Interviewer: A phenylalanine stands out on this surface of CTP synthetase from Halobacteriaceae, the target of an 85-residue minibinder.

The target sequence is: MHALVVGGAGTDIADALEAEGVDVTRLEGVVSGDRLEDAGVADADLLVVADSNEATAVPVAHEHNPDIRTVAYTGDGVPEFIKGVLDLTVDPALLDATAVAEELAA

The starting binder is: SYFEDLKAYVGNVLALIRELTEKKIDKIESLDDIEAAHDMFKDFYDNNVQEYKSFPEYDQDLVNKVEKALDKFEKKFEKRKAKLQ

Predicted complex (target, then binder):
Amino acid sequence: MHALVVGGAGTDIADALEAEGVDVTRLEGVVSGDRLEDAGVADADLLVVADSNEATAVPVAHEHNPDIRTVAYTGDGVPEFIKGVLDLTVDPALLDATAVAEELAA
Amino acid sequence: SYFEDLKAYVGNVLALIRELTEKKIDKIESLDDIEAAHDMFKDFYDNNVQEYKSFPEYDQDLVNKVEKALDKFEKKFEKRKAKLQ
């Protein structure tokens, strides 16, 4: 399983996914389609957005891989219309990174 | 660079406009939610796209794609807004 984790706040979820045996590629800053391709988005299983500022990477990931599973794991949330382009939104206050990673890796 | 980051952001929001317009806007049940999307896209065009265009290296084809996507979004937004009112 290969996951892309986008956002500098994603250390905890990226570490938890690696502990589950997931191959994780970590991306910080504004993530273009070229950066997603270089990170292997075309064959990735998961995209995790850990920073609400990077939620616009989700539609771009869908253009490159329509089957990729998309998850927001952000403390500051995302606007409701952004939730509509995600498969799952998880509040870190309700479910910690270890529990979320176990669920995503299953 | 700042220019490359701004270009990437413009491209990312273009993809968001397209996905909402083509796949999701008819599924949004809240008028407040579609108004929030409309407000975001107006702010994006008035600020981020204009800033992008201020760089001599800007890609006019990208701007044209954004304008075309916004025109399509506006039509779908007005139809969906009318149904939700």
């Amino acid at each position: 399983m290969h996951a892309l984790v986008v956002g500098g706040a994603g250390t905890d979820i990226a570490d938890a996914l690696e502990a589950e045996g997931v191959d994780v590629t970590r991306l910080e800053g504004v993530v273009s389609g070229d950066r997603l391709e270089d990170a292997g988005v075309a064959d990735a299983d998961l995209l995790v957005v850990a920073d609400s500022n990077e939620a616009t990477a989700v539609p771009v990931a869908h253009e490159h891989n329509p089957d990729i599973r998309t998850v927001a794991y952000t403390g500051d949330g995302v606007p409701e219309f952004i939730k509509g382009v995600l498969d799952l939104t998880v509040d870190p206050a309700l479910l910690d990174a270890t529990a979320v990673a176990e669920e995503l890796a299953a | 660079s700042y220019f490359e980051d701004l270009k990437a952001y413009v491209g990312n929001v273009l993809a968001l406009i397209r996905e909402l317009t083509e796949k999701k806007i008819d599924k949004i049940e809240s008028l407040d939610d579609i108004e929030a999307a409309h407000d975001m896209f107006k702010d994006f065009y008035d600020n981020n796209v204009q800033e992008y265009k201020s760089f001599p290296e800007y890609d006019q084809d990208l701007v044209n794609k954004v304008e075309k996507a916004l025109d399509k979004f506006e039509k779908k937004f007005e139809k969906r807004k009318a149904k939700l009112q």

How do the two meet?

Designer: That phenylalanine is the target's F81, and the binder's L20, A36, A37 and M40 lie against it. The binder's first helix also runs across target V30 to S32, T56, P59, V60 and H62, reaching G84 and V85. All structures and effects on binding described here are computed, with none measured.

Interviewer: The first trial is I28L, in a binder loop. What happens?

Designer: Predicted affinity stays about the same. Isoleucine only grazes target F81, while leucine rests against it, but the closer contact brings no evident benefit. The starting sequence remains the working design.

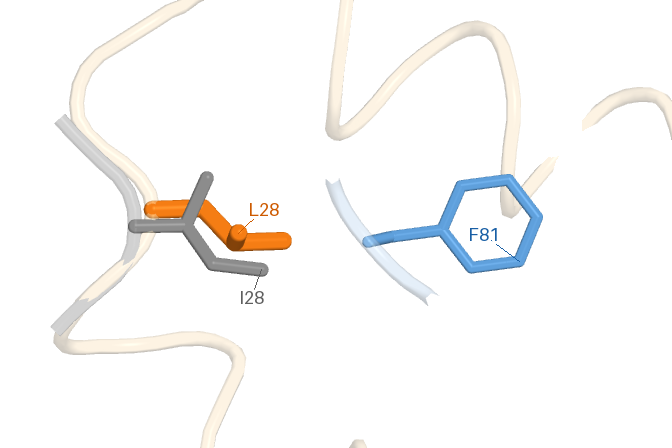
I28L is shown near target F81, with the old side chain gray, the new one orange and target residues blue. Throughout, dashed lines are the polar contacts of just the one model drawn; the text follows the consensus of the predictions, so the two can differ.

Interviewer: What about D33V/A36E, both in the second helix?

Designer: The pair is expected to enhance affinity, and it enters the working design. D33 puts a negative charge near target E80, whereas valine touches E80 and F81 without that repulsion. E36 keeps alanine's contact with F81, reaches target P79 and hydrogen-bonds to the backbone of E80 and F81. The binder's F41 also comes to meet F81. Both changes make chemical sense, but this trial cannot divide the credit.

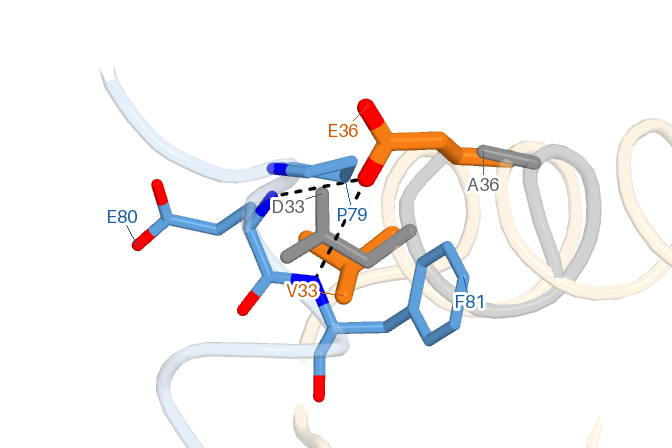
D33V/A36E is shown with target P79, E80 and F81.

Interviewer: And if that glutamate becomes methionine, E36M?

Designer: A large reduction in affinity is expected, so E36 stays. The variant has no reliable predicted placement, which leaves its contacts unknown. Methionine lacks the carboxylate that bonds to the backbone of target E80 and F81, and losing that anchor is a plausible cause.

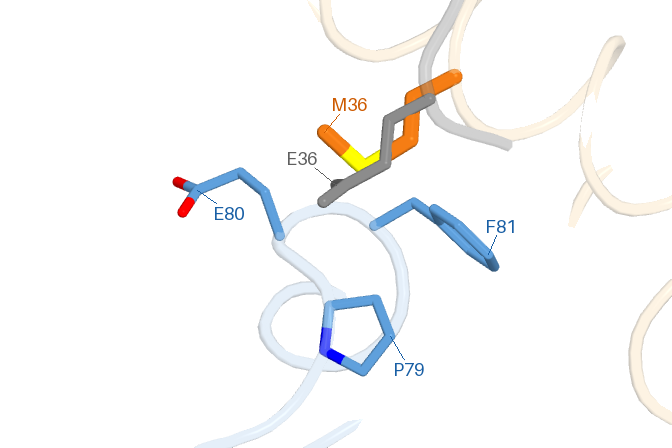
E36M is shown with target P79, E80 and F81.

Interviewer: How does N12V fare, in the first helix?

Designer: It is expected to reduce affinity sharply and is dropped. N12 hydrogen-bonds to the backbone of target V31 while lying against T56 and V60. A valine side chain cannot make that bond, which may be the reason, though the variant's position on the target is too uncertain to read.

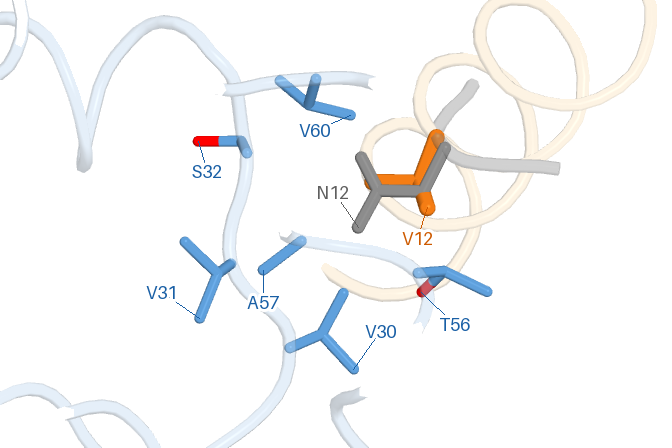
N12V is shown among target V30, V31, S32, T56, A57 and V60.

Interviewer: Further along that helix, what does L20I do?

Designer: This change is expected to enhance affinity, and it is carried forward. In the working design, L20 only brushes target F81. Isoleucine settles against the ring, and the binder's K24 gains a hydrogen bond to the backbone of target G84. The two side chains are the same size, so the benefit probably comes from shape, with isoleucine branching closer to the backbone.

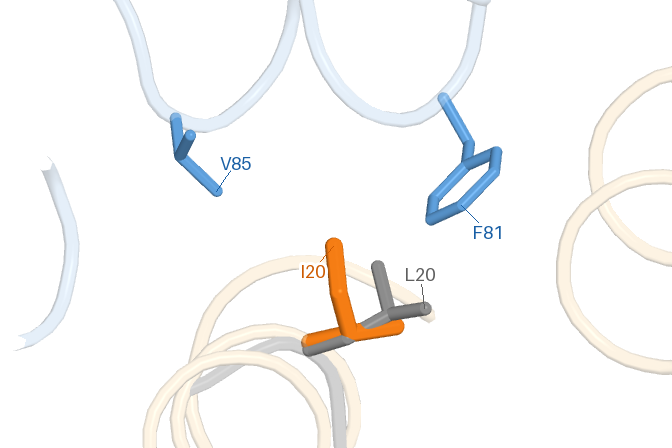
L20I is shown beside target F81 and V85.

Interviewer: What comes of M40W, in the second helix?

Designer: Affinity is expected to be greatly enhanced, and W40 joins the working design. Both residues contact target F81, but tryptophan offers a broad, rigid aromatic surface that may suit the phenyl ring better than a flexible methionine does. The binder's E36 also gains close contact with target E80.

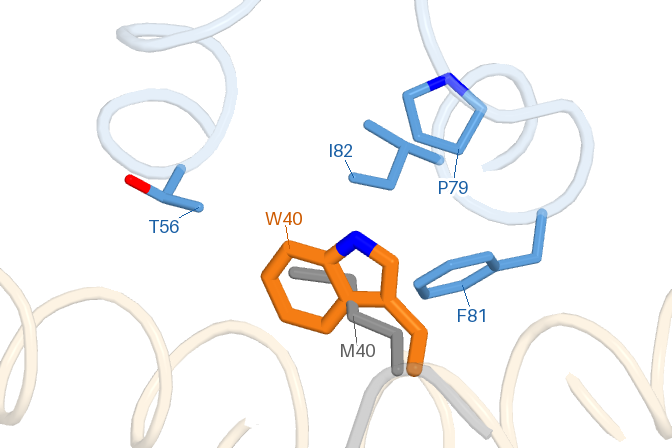
M40W is shown with target T56, P79, F81 and I82.

Interviewer: And A37M, one helical turn back?

Designer: That is expected to reduce affinity greatly, so alanine stays. Methionine still touches target F81, as alanine does, but the binder's L16 and I20 lose the ring, and E36 loses target P79. The longer side chain seems to keep its own contact by crowding out those of its neighbours.

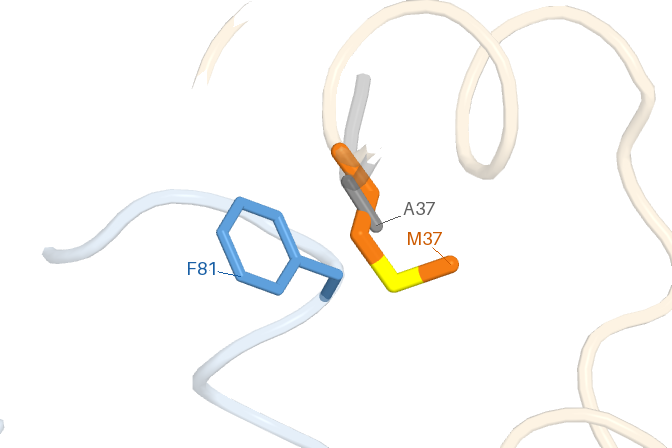
A37M is shown next to target F81.

Interviewer: Staying on the second helix, how does V33Y compare?

Designer: The prediction is much lower affinity, and V33 is retained. Tyrosine keeps contact with target F81 and hydrogen-bonds to the backbone of F81 and G84. However, valine's contact with target E80 disappears, and the binder's K24 no longer rests against G84. New hydrogen bonds need not improve an interface, and here the bulky ring may disturb the surrounding fit.

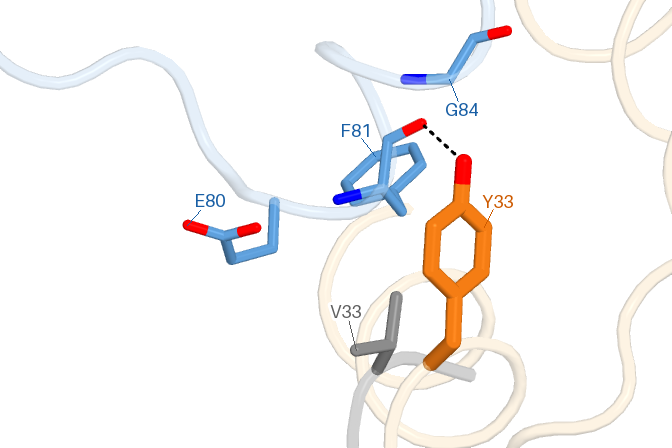
V33Y is shown with target E80, F81 and G84.

Interviewer: Back in the first helix, what about N12L?

Designer: Leucine is expected to reduce affinity substantially, so the working design keeps N12. It touches target V31, T56 and V60, but the hydrogen bond to the V31 backbone is gone. Binder A8 also loses target S32, and binder L16 loses F81. Together with the valine result, this suggests that hydrophobic contact cannot replace the asparagine's polar link.

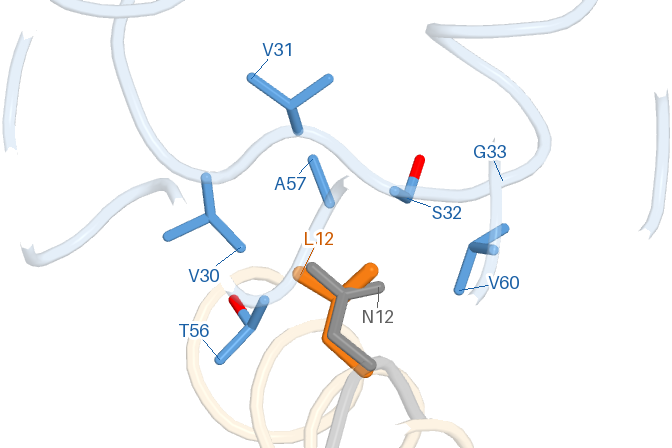
N12L is shown among target V30 to G33, T56, A57 and V60.

Interviewer: What is the outcome of I34L/W40F, in the second helix?

Designer: Expected affinity is essentially unchanged, and neither change is adopted. Position 34 makes no lasting contact with the target as either isoleucine or leucine. Phenylalanine at 40 meets target F81 as tryptophan does. A smaller aromatic ring therefore appears adequate, although the paired change leaves that unconfirmed.

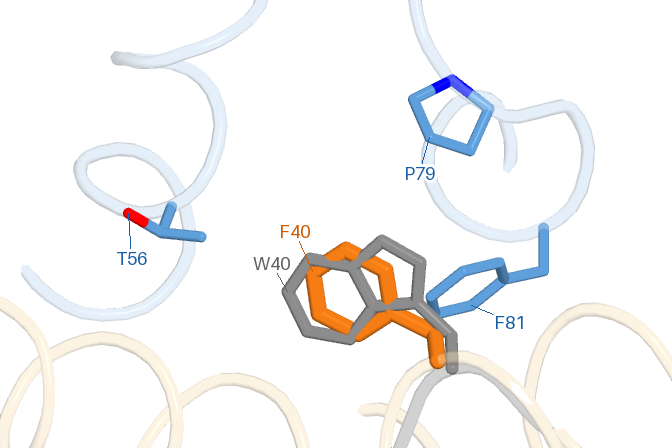
W40F is shown with target T56, P79 and F81.

Interviewer: How does A37V turn out?

Designer: It is expected to reduce affinity markedly and is set aside. Valine preserves alanine's contact with target F81, yet binder L16 and I20 come away from the ring, and K24 stops resting on target G84. Just two extra methyl groups seem too much here. Valine's lower preference for helices could also contribute.

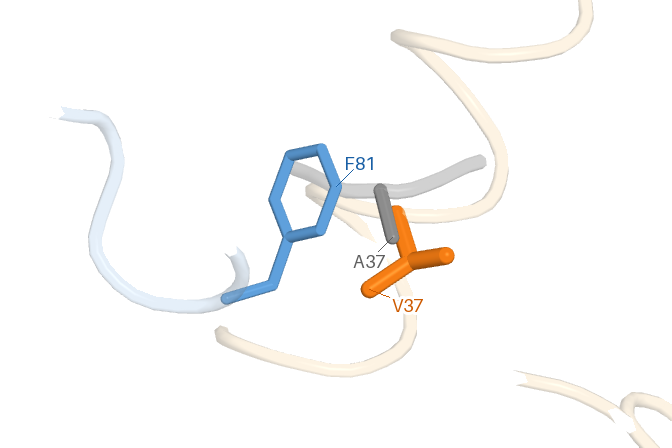
A37V is shown beside target F81.

Interviewer: And A37R, at the same position?

Designer: A steep fall in affinity is predicted, leaving A37 in place. No dependable arrangement of the complex emerges, so arginine's contacts cannot be described. My inference is that a long, charged side chain fits poorly where alanine's methyl group meets target F81.

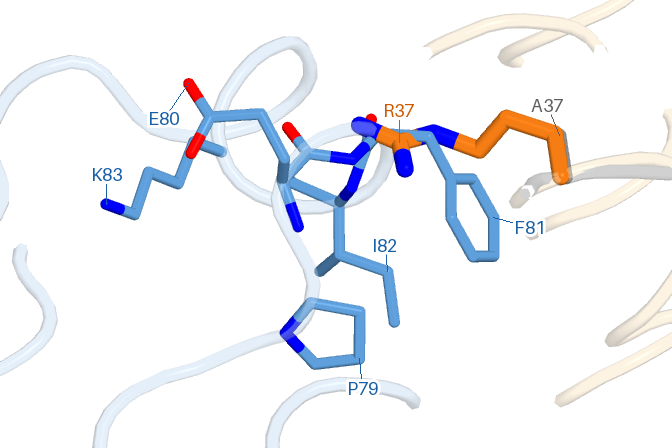
A37R is laid onto the earlier design's pose, with target P79, E80, F81, I82 and K83.

Interviewer: What does N48D do, further down the second helix?

Designer: It makes no appreciable difference to predicted affinity, and N48 remains. Neither asparagine nor aspartate holds a steady contact with the target, so the added negative charge probably sits too far away to matter.

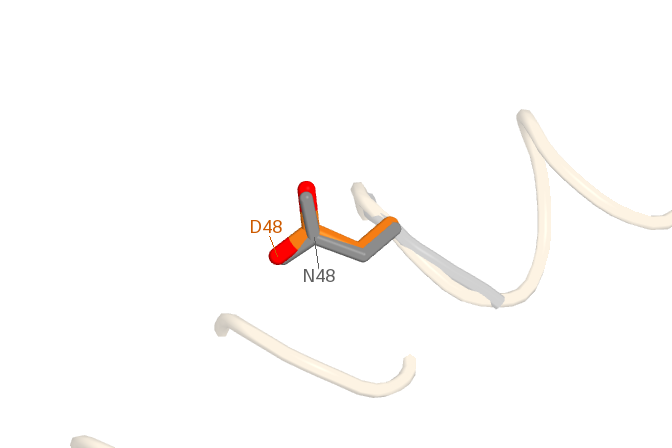
N48D is shown with no target residue close enough to be drawn.

Interviewer: How about W40I?

Designer: Isoleucine is expected to reduce affinity considerably, so W40 stays. It still contacts target F81 and even adds P79, meaning that the contacts alone do not explain the loss. Across methionine, tryptophan, phenylalanine and isoleucine, the pattern suggests that this position prefers an aromatic ring to other hydrophobic shapes.

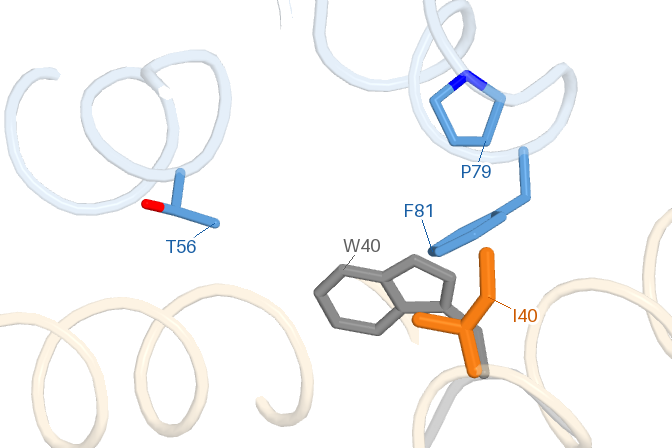
W40I is shown with target T56, P79 and F81.

Interviewer: What follows from E19Y/E36A, with a change in each of those helices?

Designer: Together they are expected to reduce affinity severely, and both glutamates are kept. Tyrosine at 19 still touches target P59 and V85 but gives up the contact and hydrogen bond with H62. Alanine at 36 loses target P79 and E80 along with the backbone bonds, and scarcely reaches F81. Binder L16 also loses F81, and K24 loses target V85. Either change could be responsible, since each removes polar anchoring.

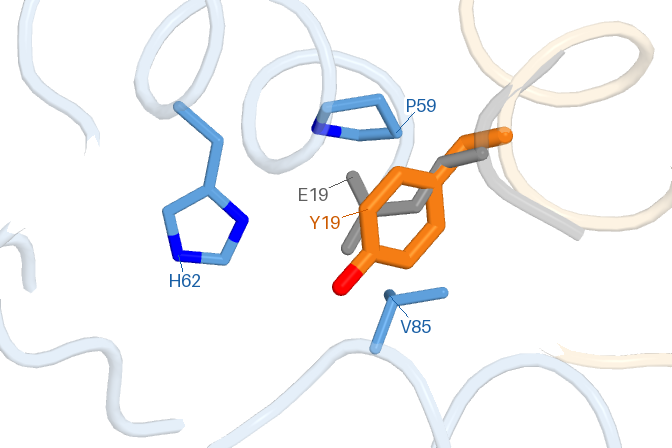
E19Y is shown with target P59, H62 and V85.

Interviewer: And what of A37L?

Designer: Expected affinity is far lower, and the working design is unchanged. Leucine touches target F81 in alanine's place, while binder L16 and I20 lose that ring and E36 loses target P79. These are the same losses that methionine brings, again pointing to crowding.

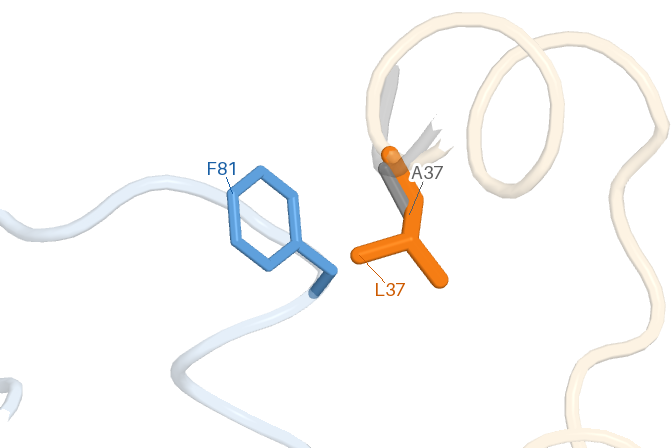
A37L is shown next to target F81.

Interviewer: Which design is best overall?

Designer: The one carrying L20I/D33V/A36E/M40W. Its interface is predicted with confidence, and these changes together are expected to enhance affinity greatly over the start.

Its sequence is: SYFEDLKAYVGNVLALIREITEKKIDKIESLDVIEEAHDWFKDFYDNNVQEYKSFPEYDQDLVNKVEKALDKFEKKFEKRKAKLQ

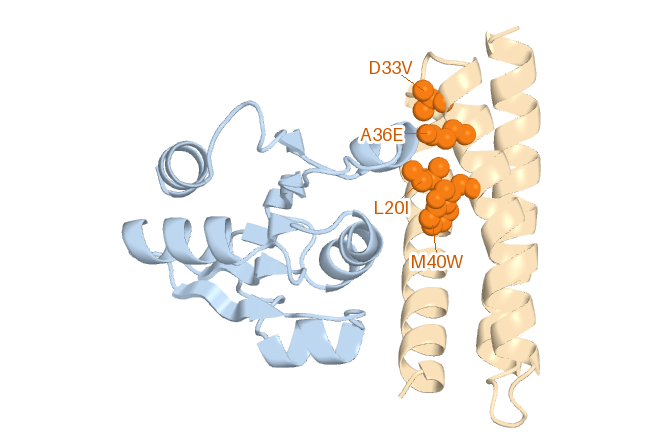
The whole final complex is shown with the target pale blue, the binder pale orange and the side chains that differ from the start as orange spheres.

Interviewer: So what does this target want from a binder?

Designer: The predictions favor a close hydrophobic enclosure of target F81, built from binder L16, I20, V33, A37, W40 and F41. Shape matters within it: isoleucine is preferred to leucine at 20, an aromatic ring suits 40, and 37 does best as a small alanine.

They also favor polar anchors around that enclosure, with N12 bonding to the backbone of target V31 and E36 to the backbone of target E80 and F81. Binder E19 bonds to target H62 and K24 to target G84, though neither contribution is isolated. At 33, near the acidic target E80, the best design has a compact, uncharged valine.

The predictions argue against added bulk at 37, tyrosine at 33, isoleucine at 40, and hydrophobic replacements for N12 or E36. Judge any new contact by whether the neighbouring residues keep theirs.